Mutating a minibinder against Alkaline shock protein 23

The target is bacterial Alkaline shock protein 23.

Target sequence: MADGKEYVSRPDELGNIHISEEVLAVIAAAAAMEVEGVGSLAANLGSDIAELLGGKKNLSKGIHIAVEEESIRVDVSLLIKYGYTIIDVAKEVQNAVYSAIENTSGLTVECVNVHVLGVAFDRDGKKAQ

Starting minibinder sequence: PPPDVLLKKSEKIIKKIIKTLKRFYEGYEFKLKYEGNNVYVYIYENGKLVRVFPLITVEEKNQ

Here is the predicted structure of the unmutated complex.
């Protein structure tokens, strides 16, 4: 049984479908970056420190997923573009991530927490703008 | 080998995941590999494998 922190279980009448945490984090990152006013995602979670030494593309940068029994909690850390209202962008990020994960996976998302760490400059820190 | 019934039911989830990945990563190729009850995605850039990560595994009841 894949019950470590790398998978999230979705029950089915024939058993369980275990969905990778890494995939869910990548989906969340993509959804967040599509929201108008998000400048970039920021790796500001302490658990990322050892990973930063690699310098490789981090497809889930700024996303942390905490797994409960059959639900998840998502933490998104991001920088807001100058001139946008923090509360409005944060609410749209919550909705986008919530919808993307539930529509893609069918998992129950208990909450999406958005951490605005600061302001991004208009040098486009991310190609996906 | 082909997936069992539960793995076939997960195909909708897998297709949505791949659609999202393709949107975020234009210019990459994605291949699915099945190893028993596990599904992995292999991501290629210009024909070279650059990432592998797990998508889904299934666990049937009353095995």
């Amino acid at each position: 049984m894949a019950d470590g922190k790398e998978y999230v279980s979705r029950p089915d009448e024939l058993g369980n479908i275990h969905i990778s945490e890494e995939v869910l984090a990548v989906i969340a990152a993509a959804a967040a970056m599509e929201v108008e006013g998000v400048g970039s995602l920021a790796a500001n979670l302490g658990s990322d420190i050892a990973e930063l030494l690699g310098g490789k593309k981090n497809l889930s940068k700024g996303i942390h997923i905490a797994v409960e029994e059959e639900s998840i909690r998502v933490d998104v850390s991001l920088l807001i573009k100058y001139g946008y209202t923090i509360i409005d962008v944060a609410k749209e990020v919550q909705n986008a991530v919530y919808s993307a994960i539930e529509n893609t996976s069918g998992l129950t998302v208990e909450c999406v927490n958005v951490h605005v760490l600061g302001v991004a400059f208009d040098r486009d820190g991310k190609k996906a703008q | 080998p082909p997936p069992d019934v539960l793995l076939k039911k997960s195909e909708k989830i897998i297709k949505k995941i791949i659609k999202t990945l393709k949107r975020f990563y234009e210019g990459y190729e994605f291949k699915l590999k099945y190893e028993g009850n596990n599904v992995y995605v292999y991501i290629y850039e210009n024909g070279k494998l650059v990432r592998v990560f797990p998508l889904i595994t299934v666990e049937e009841k009353n095995q």

All structures and outcomes here are computed predictions rather than measurements, and real binding may differ.

The first variant carries Y25->V, in a binder loop, and predicted binding is essentially unchanged. The tyrosine rests against target V26 and L59, whereas the shorter valine makes no lasting contact with the target. The ring's hydrophobic contacts therefore appear dispensable. The starting design remains the parent sequence, the best so far and the one on which the next mutation is made.

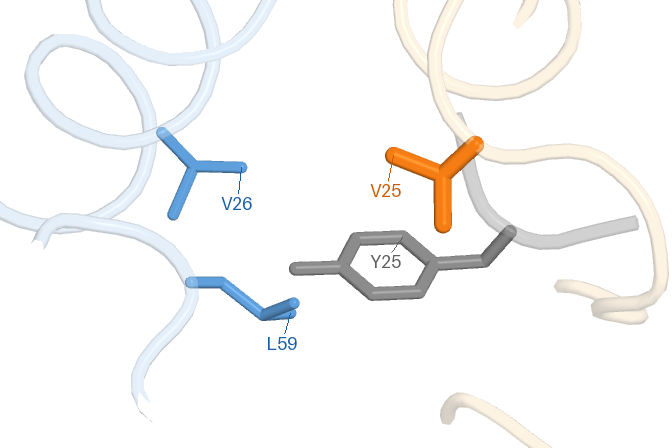
Binder Y25->V beside target V26 and L59, with the old side chain in gray, the new one in orange and target residues in blue. Dashes in these pictures mark polar contacts in a single prediction; some don't hold up in repeat predictions, and the text doesn't count them.

Combining F24->Q in the binder's first helix with T57->V in its third strand gives no clear predicted gain or loss. Q24 keeps the phenylalanine's contact with target A30 and adds a hydrogen bond to target E34. V57, similar in shape to threonine, still lies against target Y7 and H18 and keeps the backbone hydrogen bond to H18. Neither mutation is carried forward.

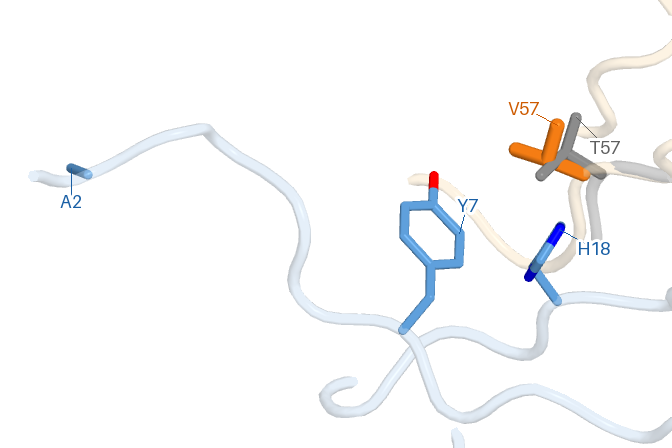
Binder T57->V with target A2, Y7 and H18.

R51->E reverses a charge in the third strand, and the prediction stays level. The arginine's salt bridge to target E22 and hydrogen bond to the backbone of target K57 give way to a glancing contact with target K56. Elsewhere, binder K9 loses its salt bridge to target E13, while binder K61 gains a hydrogen bond to that residue's backbone. These salt bridges may be worth little because water competes for the charges. The parent sequence keeps R51.

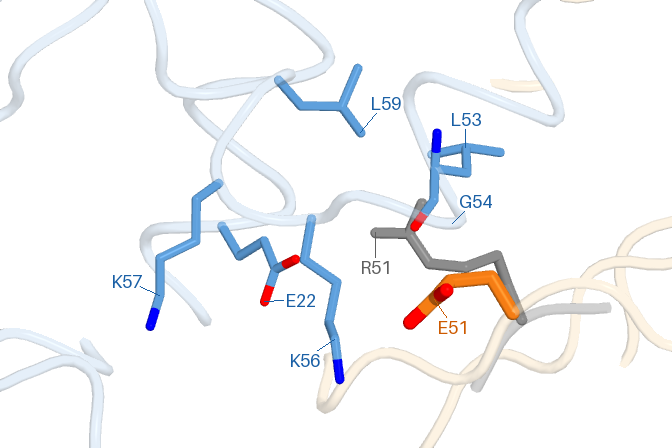
Binder R51->E among target E22, K56, K57 and neighbouring residues.

With K9->N, in the first helix, expected binding is about that of the parent sequence. The lysine forms salt bridges with target D12 and E13, while the neutral asparagine hydrogen bonds to D12 and touches target L14. Binder L6 also loses contact with target D12, G15 and I17. A positive charge suits this acidic loop but does not seem required. The mutation is set aside.

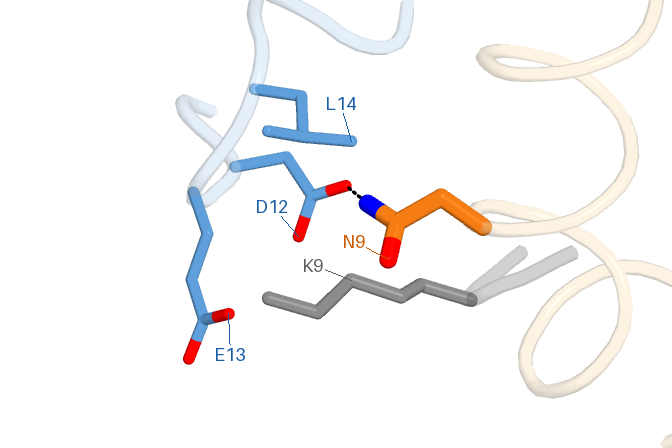
Binder K9->N next to target D12, E13 and L14.

P54->L, in the third strand, is neutral in the prediction. Like the proline, the leucine lies against target Y7 and hydrogen bonds through its backbone to target S20. Packing against S20 is lost, while binder F53 comes into contact with target V26. The larger side chain seems to offer no net benefit, and the parent sequence stands.

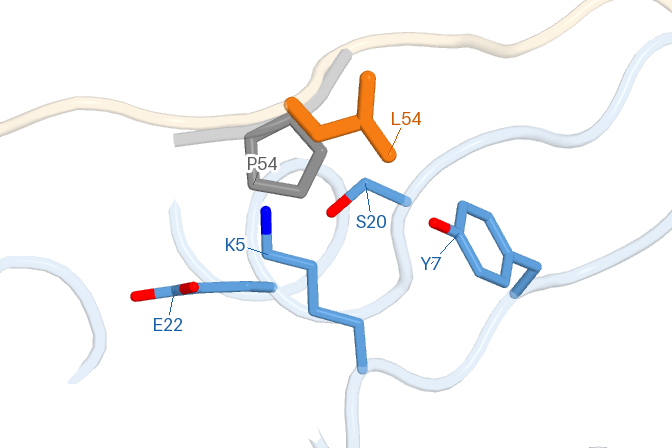
Binder P54->L with target K5, Y7, S20 and E22.

Near the binder's C terminus, the loop mutation K61->T leaves modelled binding where it was. The lysine runs along target E13, L14 and G15, with a backbone hydrogen bond to L14. Threonine gives up E13, keeps the rest and adds a further hydrogen bond to the L14 backbone. The shared main-chain bond may matter more than the side chain. K61 stays.

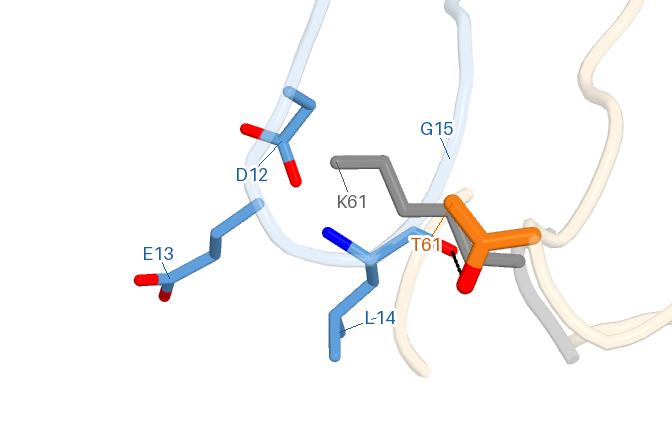
Binder K61->T alongside target D12, E13, L14 and G15.

Y25->W enlarges the ring at binder loop position 25, with no appreciable predicted effect. Tryptophan keeps the contact with target L59 and exchanges target V26 for K57, and binder K61 picks up a hydrogen bond to the backbone of target E13. Since valine, tyrosine and tryptophan fare alike, size appears to matter little here. The mutation is not kept.

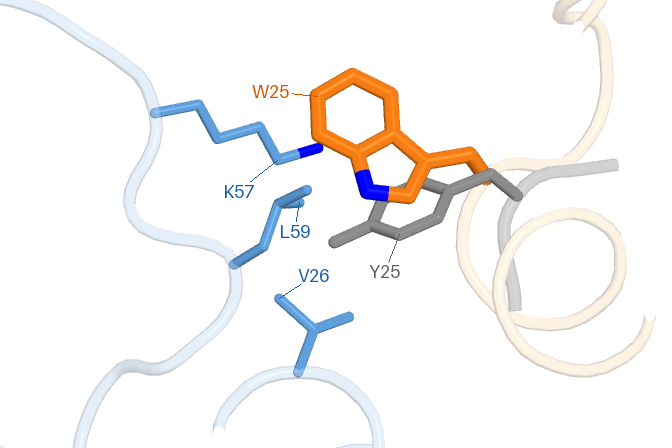
Binder Y25->W near target V26, K57 and L59.

E60->S, in the third strand, brings neither a predicted gain nor a loss. Glutamate and serine both only graze target L14 and G15, so there is probably little interaction to alter. A hydrogen bond appears between binder T20 and target T104 without shifting the outcome. The parent sequence is unchanged.

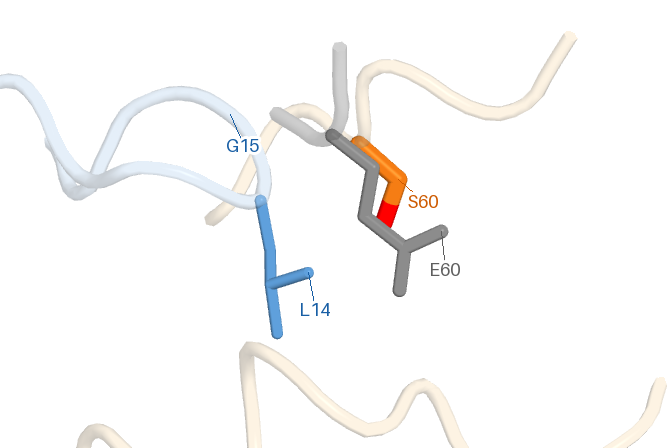
Binder E60->S beside target L14 and G15.

The next variant pairs I13->M with T20->I, both in the first helix, and yields a predicted gain. Binder I13 touches target R10 and I17, whereas the longer, more flexible methionine reaches target I19 and S105. Position 20 still meets target I27, now with a wholly nonpolar side chain. Binder F24 and F53 both gain contact with target V26, while binder S10 parts from target I17 and binder P54 from target Y7. A better hydrophobic fit along the helix is a plausible cause, though neither mutation can be credited alone. Both enter the parent sequence.

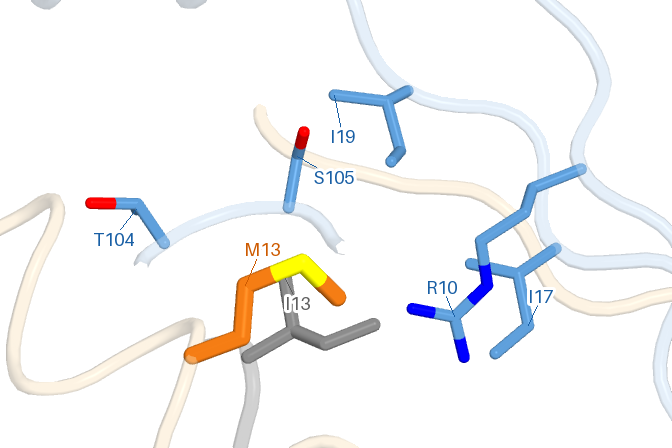
Binder I13->M with target R10, I17, I19, T104 and S105.

On this new background, F24->M in the first helix makes little difference to predicted binding. The phenylalanine covers target V26, A29, A30 and L59, and methionine retains only A30 and L59. Partial coverage of this nonpolar patch is apparently enough. F24 is retained.

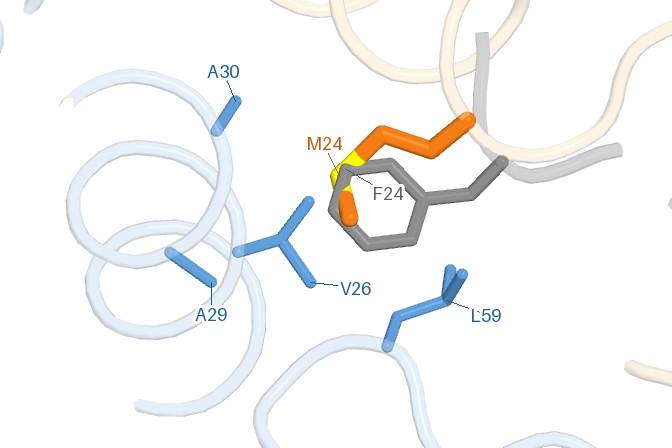
Binder F24->M facing target V26, A29, A30 and L59.

F53->L, in the third strand, produces a predicted gain. The phenylalanine contacts target E22, V23, V26 and L59, and the smaller leucine just E22 and V23. Binder F24 meanwhile loses target V26 and gains target M33. The contacts do not readily explain the improvement, although leucine may fit more easily against the target helix while staying hydrophobic. This variant becomes the parent sequence.

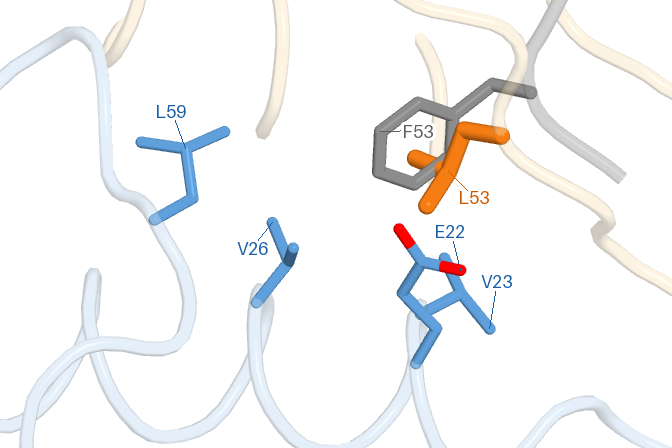
Binder F53->L with target E22, V23, V26 and L59.

Making Y25->F in the loop together with E59->D in the third strand leaves the prediction about even. Without the hydroxyl, F25 touches target V26 as well as L59. Binder D59 reproduces the glutamate's backbone pairing with target N16 and its hydrogen bond to target H18. Both mutations are conservative and preserve the existing contacts, and neither is adopted.

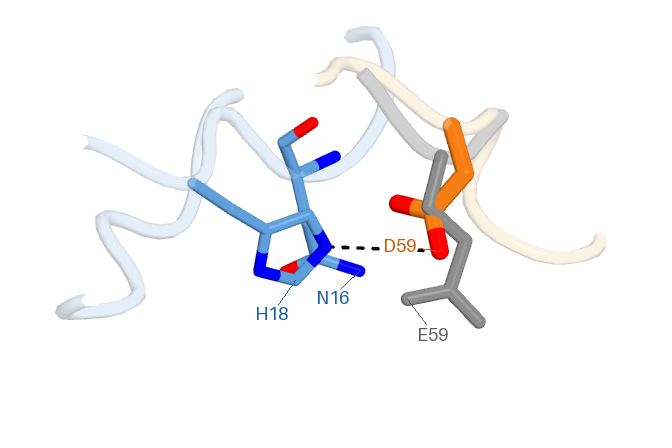
Binder E59->D next to target N16 and H18.

I56->Y, in the third strand, results in a predicted loss. Either side chain sits against target I17 and I19, while elsewhere binder M13 gains target T104 and binder L6 loses target G15. With the same partners at position 56, the cause is not evident from contacts alone. A bulky ring with a polar tip may suit these aliphatic residues less well than isoleucine does. The parent sequence keeps I56.

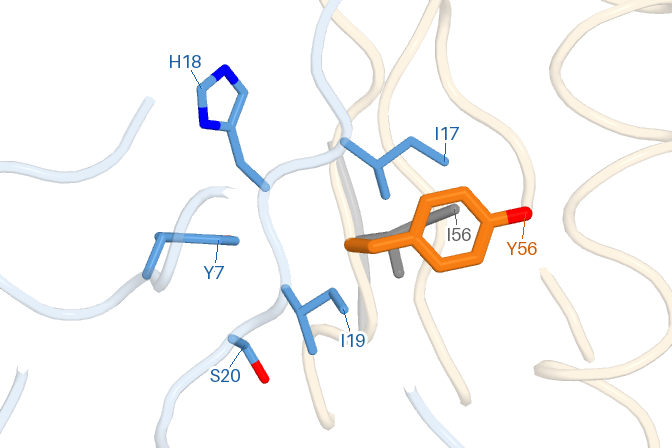
Binder I56->Y with target Y7, I17, H18, I19 and S20.

Tried alone, E59->D has no notable effect on expected binding. The shorter acid keeps the backbone pairing with target N16 and the hydrogen bond to target H18, and adds bonds to the side chain and backbone of N16. Binder V58 also meets target I17. The added polar bonds may do little more than replace bonds to water. E59 remains.

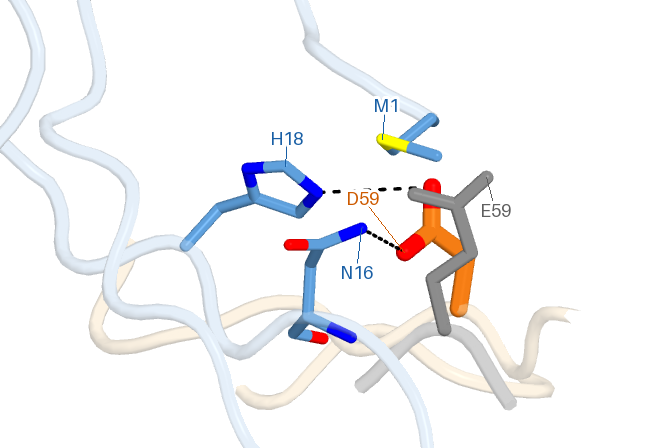
Binder E59->D with target M1, N16 and H18.

In the binder's second strand, N38->D comes out level with the parent sequence in predicted binding. The asparagine only brushes target M1, and the aspartate has no persistent partner on the target. The position seems too peripheral for the new charge to count, and the mutation is dropped.

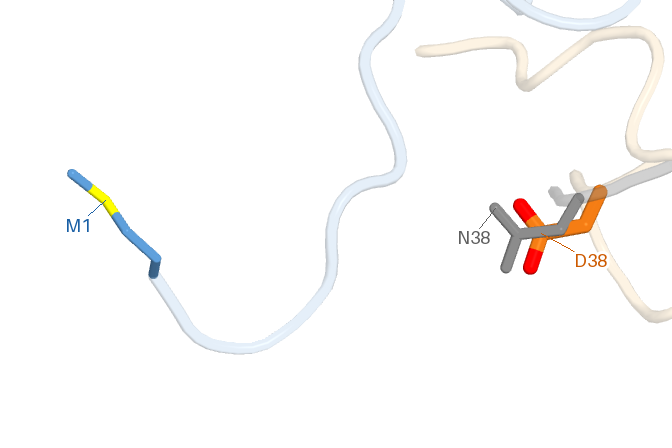
Binder N38->D near target M1.

P54->A, in the third strand, gives a predicted gain. Alanine keeps the backbone hydrogen bond to target S20, adds one to target E22, and shifts its packing from S20 to E22. Binder Y40 also comes against target D3 and hydrogen bonds to it. Replacing proline frees a backbone NH, which could account for the bond to E22. Leucine frees it too, however, and shows neither that bond nor a gain, so alanine's small size or the mutations adopted in between probably matter as well. A54 joins the parent sequence.

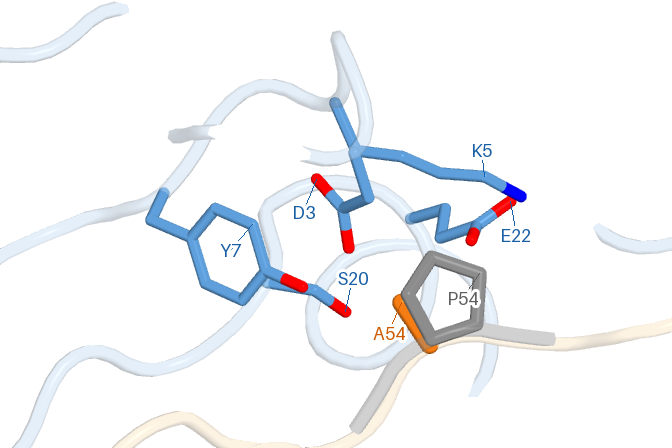
Binder P54->A among target D3, K5, Y7, S20 and E22.

For F30->L, in the binder's first strand, the outcome is a predicted gain. Neither residue is in sustained contact with the target, so the effect is presumably indirect. In the first helix, binder L21 gains target V26 and binder F24 gains target V26 and L59, while binder I17 loses target V23 and T104. A smaller side chain within the binder may let this helix settle differently on the target. The mutation is carried forward.

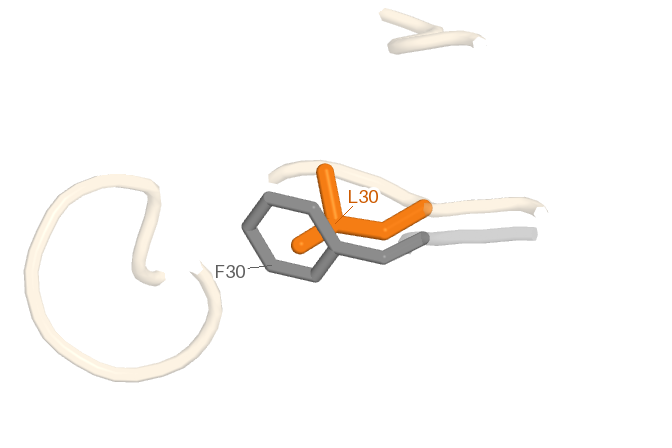
Binder F30->L, with no target residue close enough to be drawn.

S10->D places an acid in the first helix and causes a large predicted loss. The serine makes only slight contact with target I17. Aspartate forms a salt bridge with target R10 but also lies close to the negative charge of target D12, and binder K9 ends up near the positive charge of target R10. Binder L6 loses target D12, L14 and G15, although binder I17 regains target V23. Charge repulsion and poorer packing against the target loop likely outweigh the new salt bridge. S10 stays in the parent sequence.

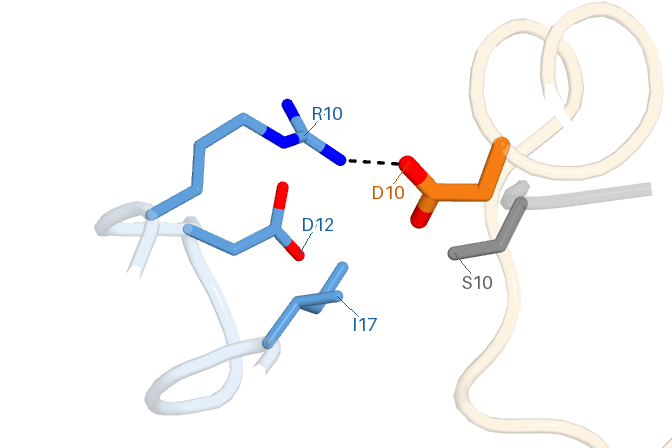
Binder S10->D with target R10, D12 and I17.

N37->K, in a binder loop, leaves predicted binding much the same. Neither asparagine nor lysine holds a contact with the target, so the added charge probably has nothing there to act on. The mutation is not adopted.

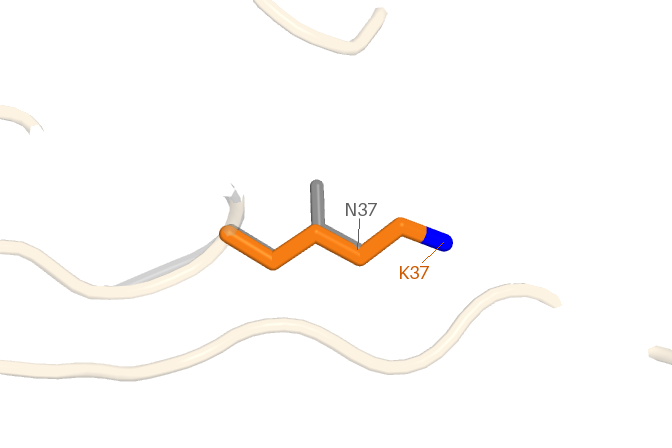
Binder N37->K, with no target residue near enough to appear.

The best design overall carries I13->M, T20->I, F30->L, F53->L and P54->A. It shows a large predicted gain over the starting design, and its interface is modelled with confidence.

Final sequence: PPPDVLLKKSEKMIKKIIKILKRFYEGYELKLKYEGNNVYVYIYENGKLVRVLALITVEEKNQ

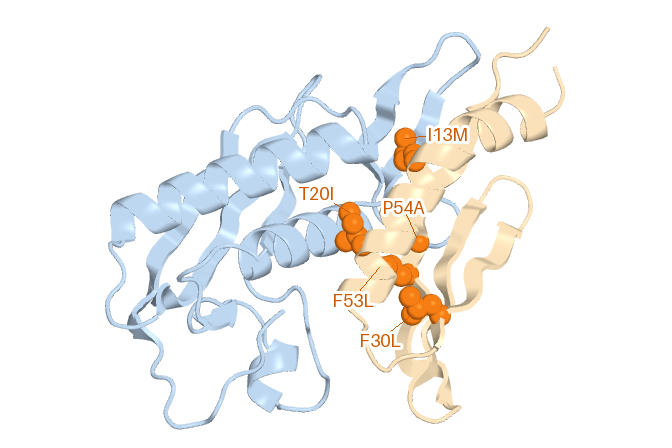
The whole final complex, with the target in pale blue, the binder in pale orange and the side chains that differ from the start as orange spheres.

Against this target, the predictions favor a binder that pairs a strand with the target's strand and lays a hydrophobic helix face beside it. Binder L55, T57, E59 and K61 bond backbone to backbone with target S20, H18, N16 and L14, respectively, and that pairing survives the mutations tried at 57, 59 and 61. Along the binder strand, the preferred side chains are aliphatic: leucine at 53 against target E22, V23 and V26, alanine at 54 with its backbone bonded to target S20 and E22, and isoleucine at 56 against target I17 and I19.

On the binder helix, the predictions favor methionine at 13 and isoleucine at 20, tested only as a pair, facing target I19, I27, T104 and S105. Binder L21 and F24 cover the nonpolar patch around target V26, and binder V5 and L6 meet the loop around target L14, with a small, uncharged serine nearby at 10. Away from the interface, leucine is preferred to phenylalanine at binder position 30. Binder K9, R23 and R51 form salt bridges with target D12, E34 and E22, although K9 and R51 can each be replaced at little predicted cost and R23 is untested. Binder positions 24, 25, 37, 38 and 60 tolerate the alternatives tried. What the predictions argue against is tyrosine at binder position 56 and, most strongly, aspartate at binder position 10, close to target D12.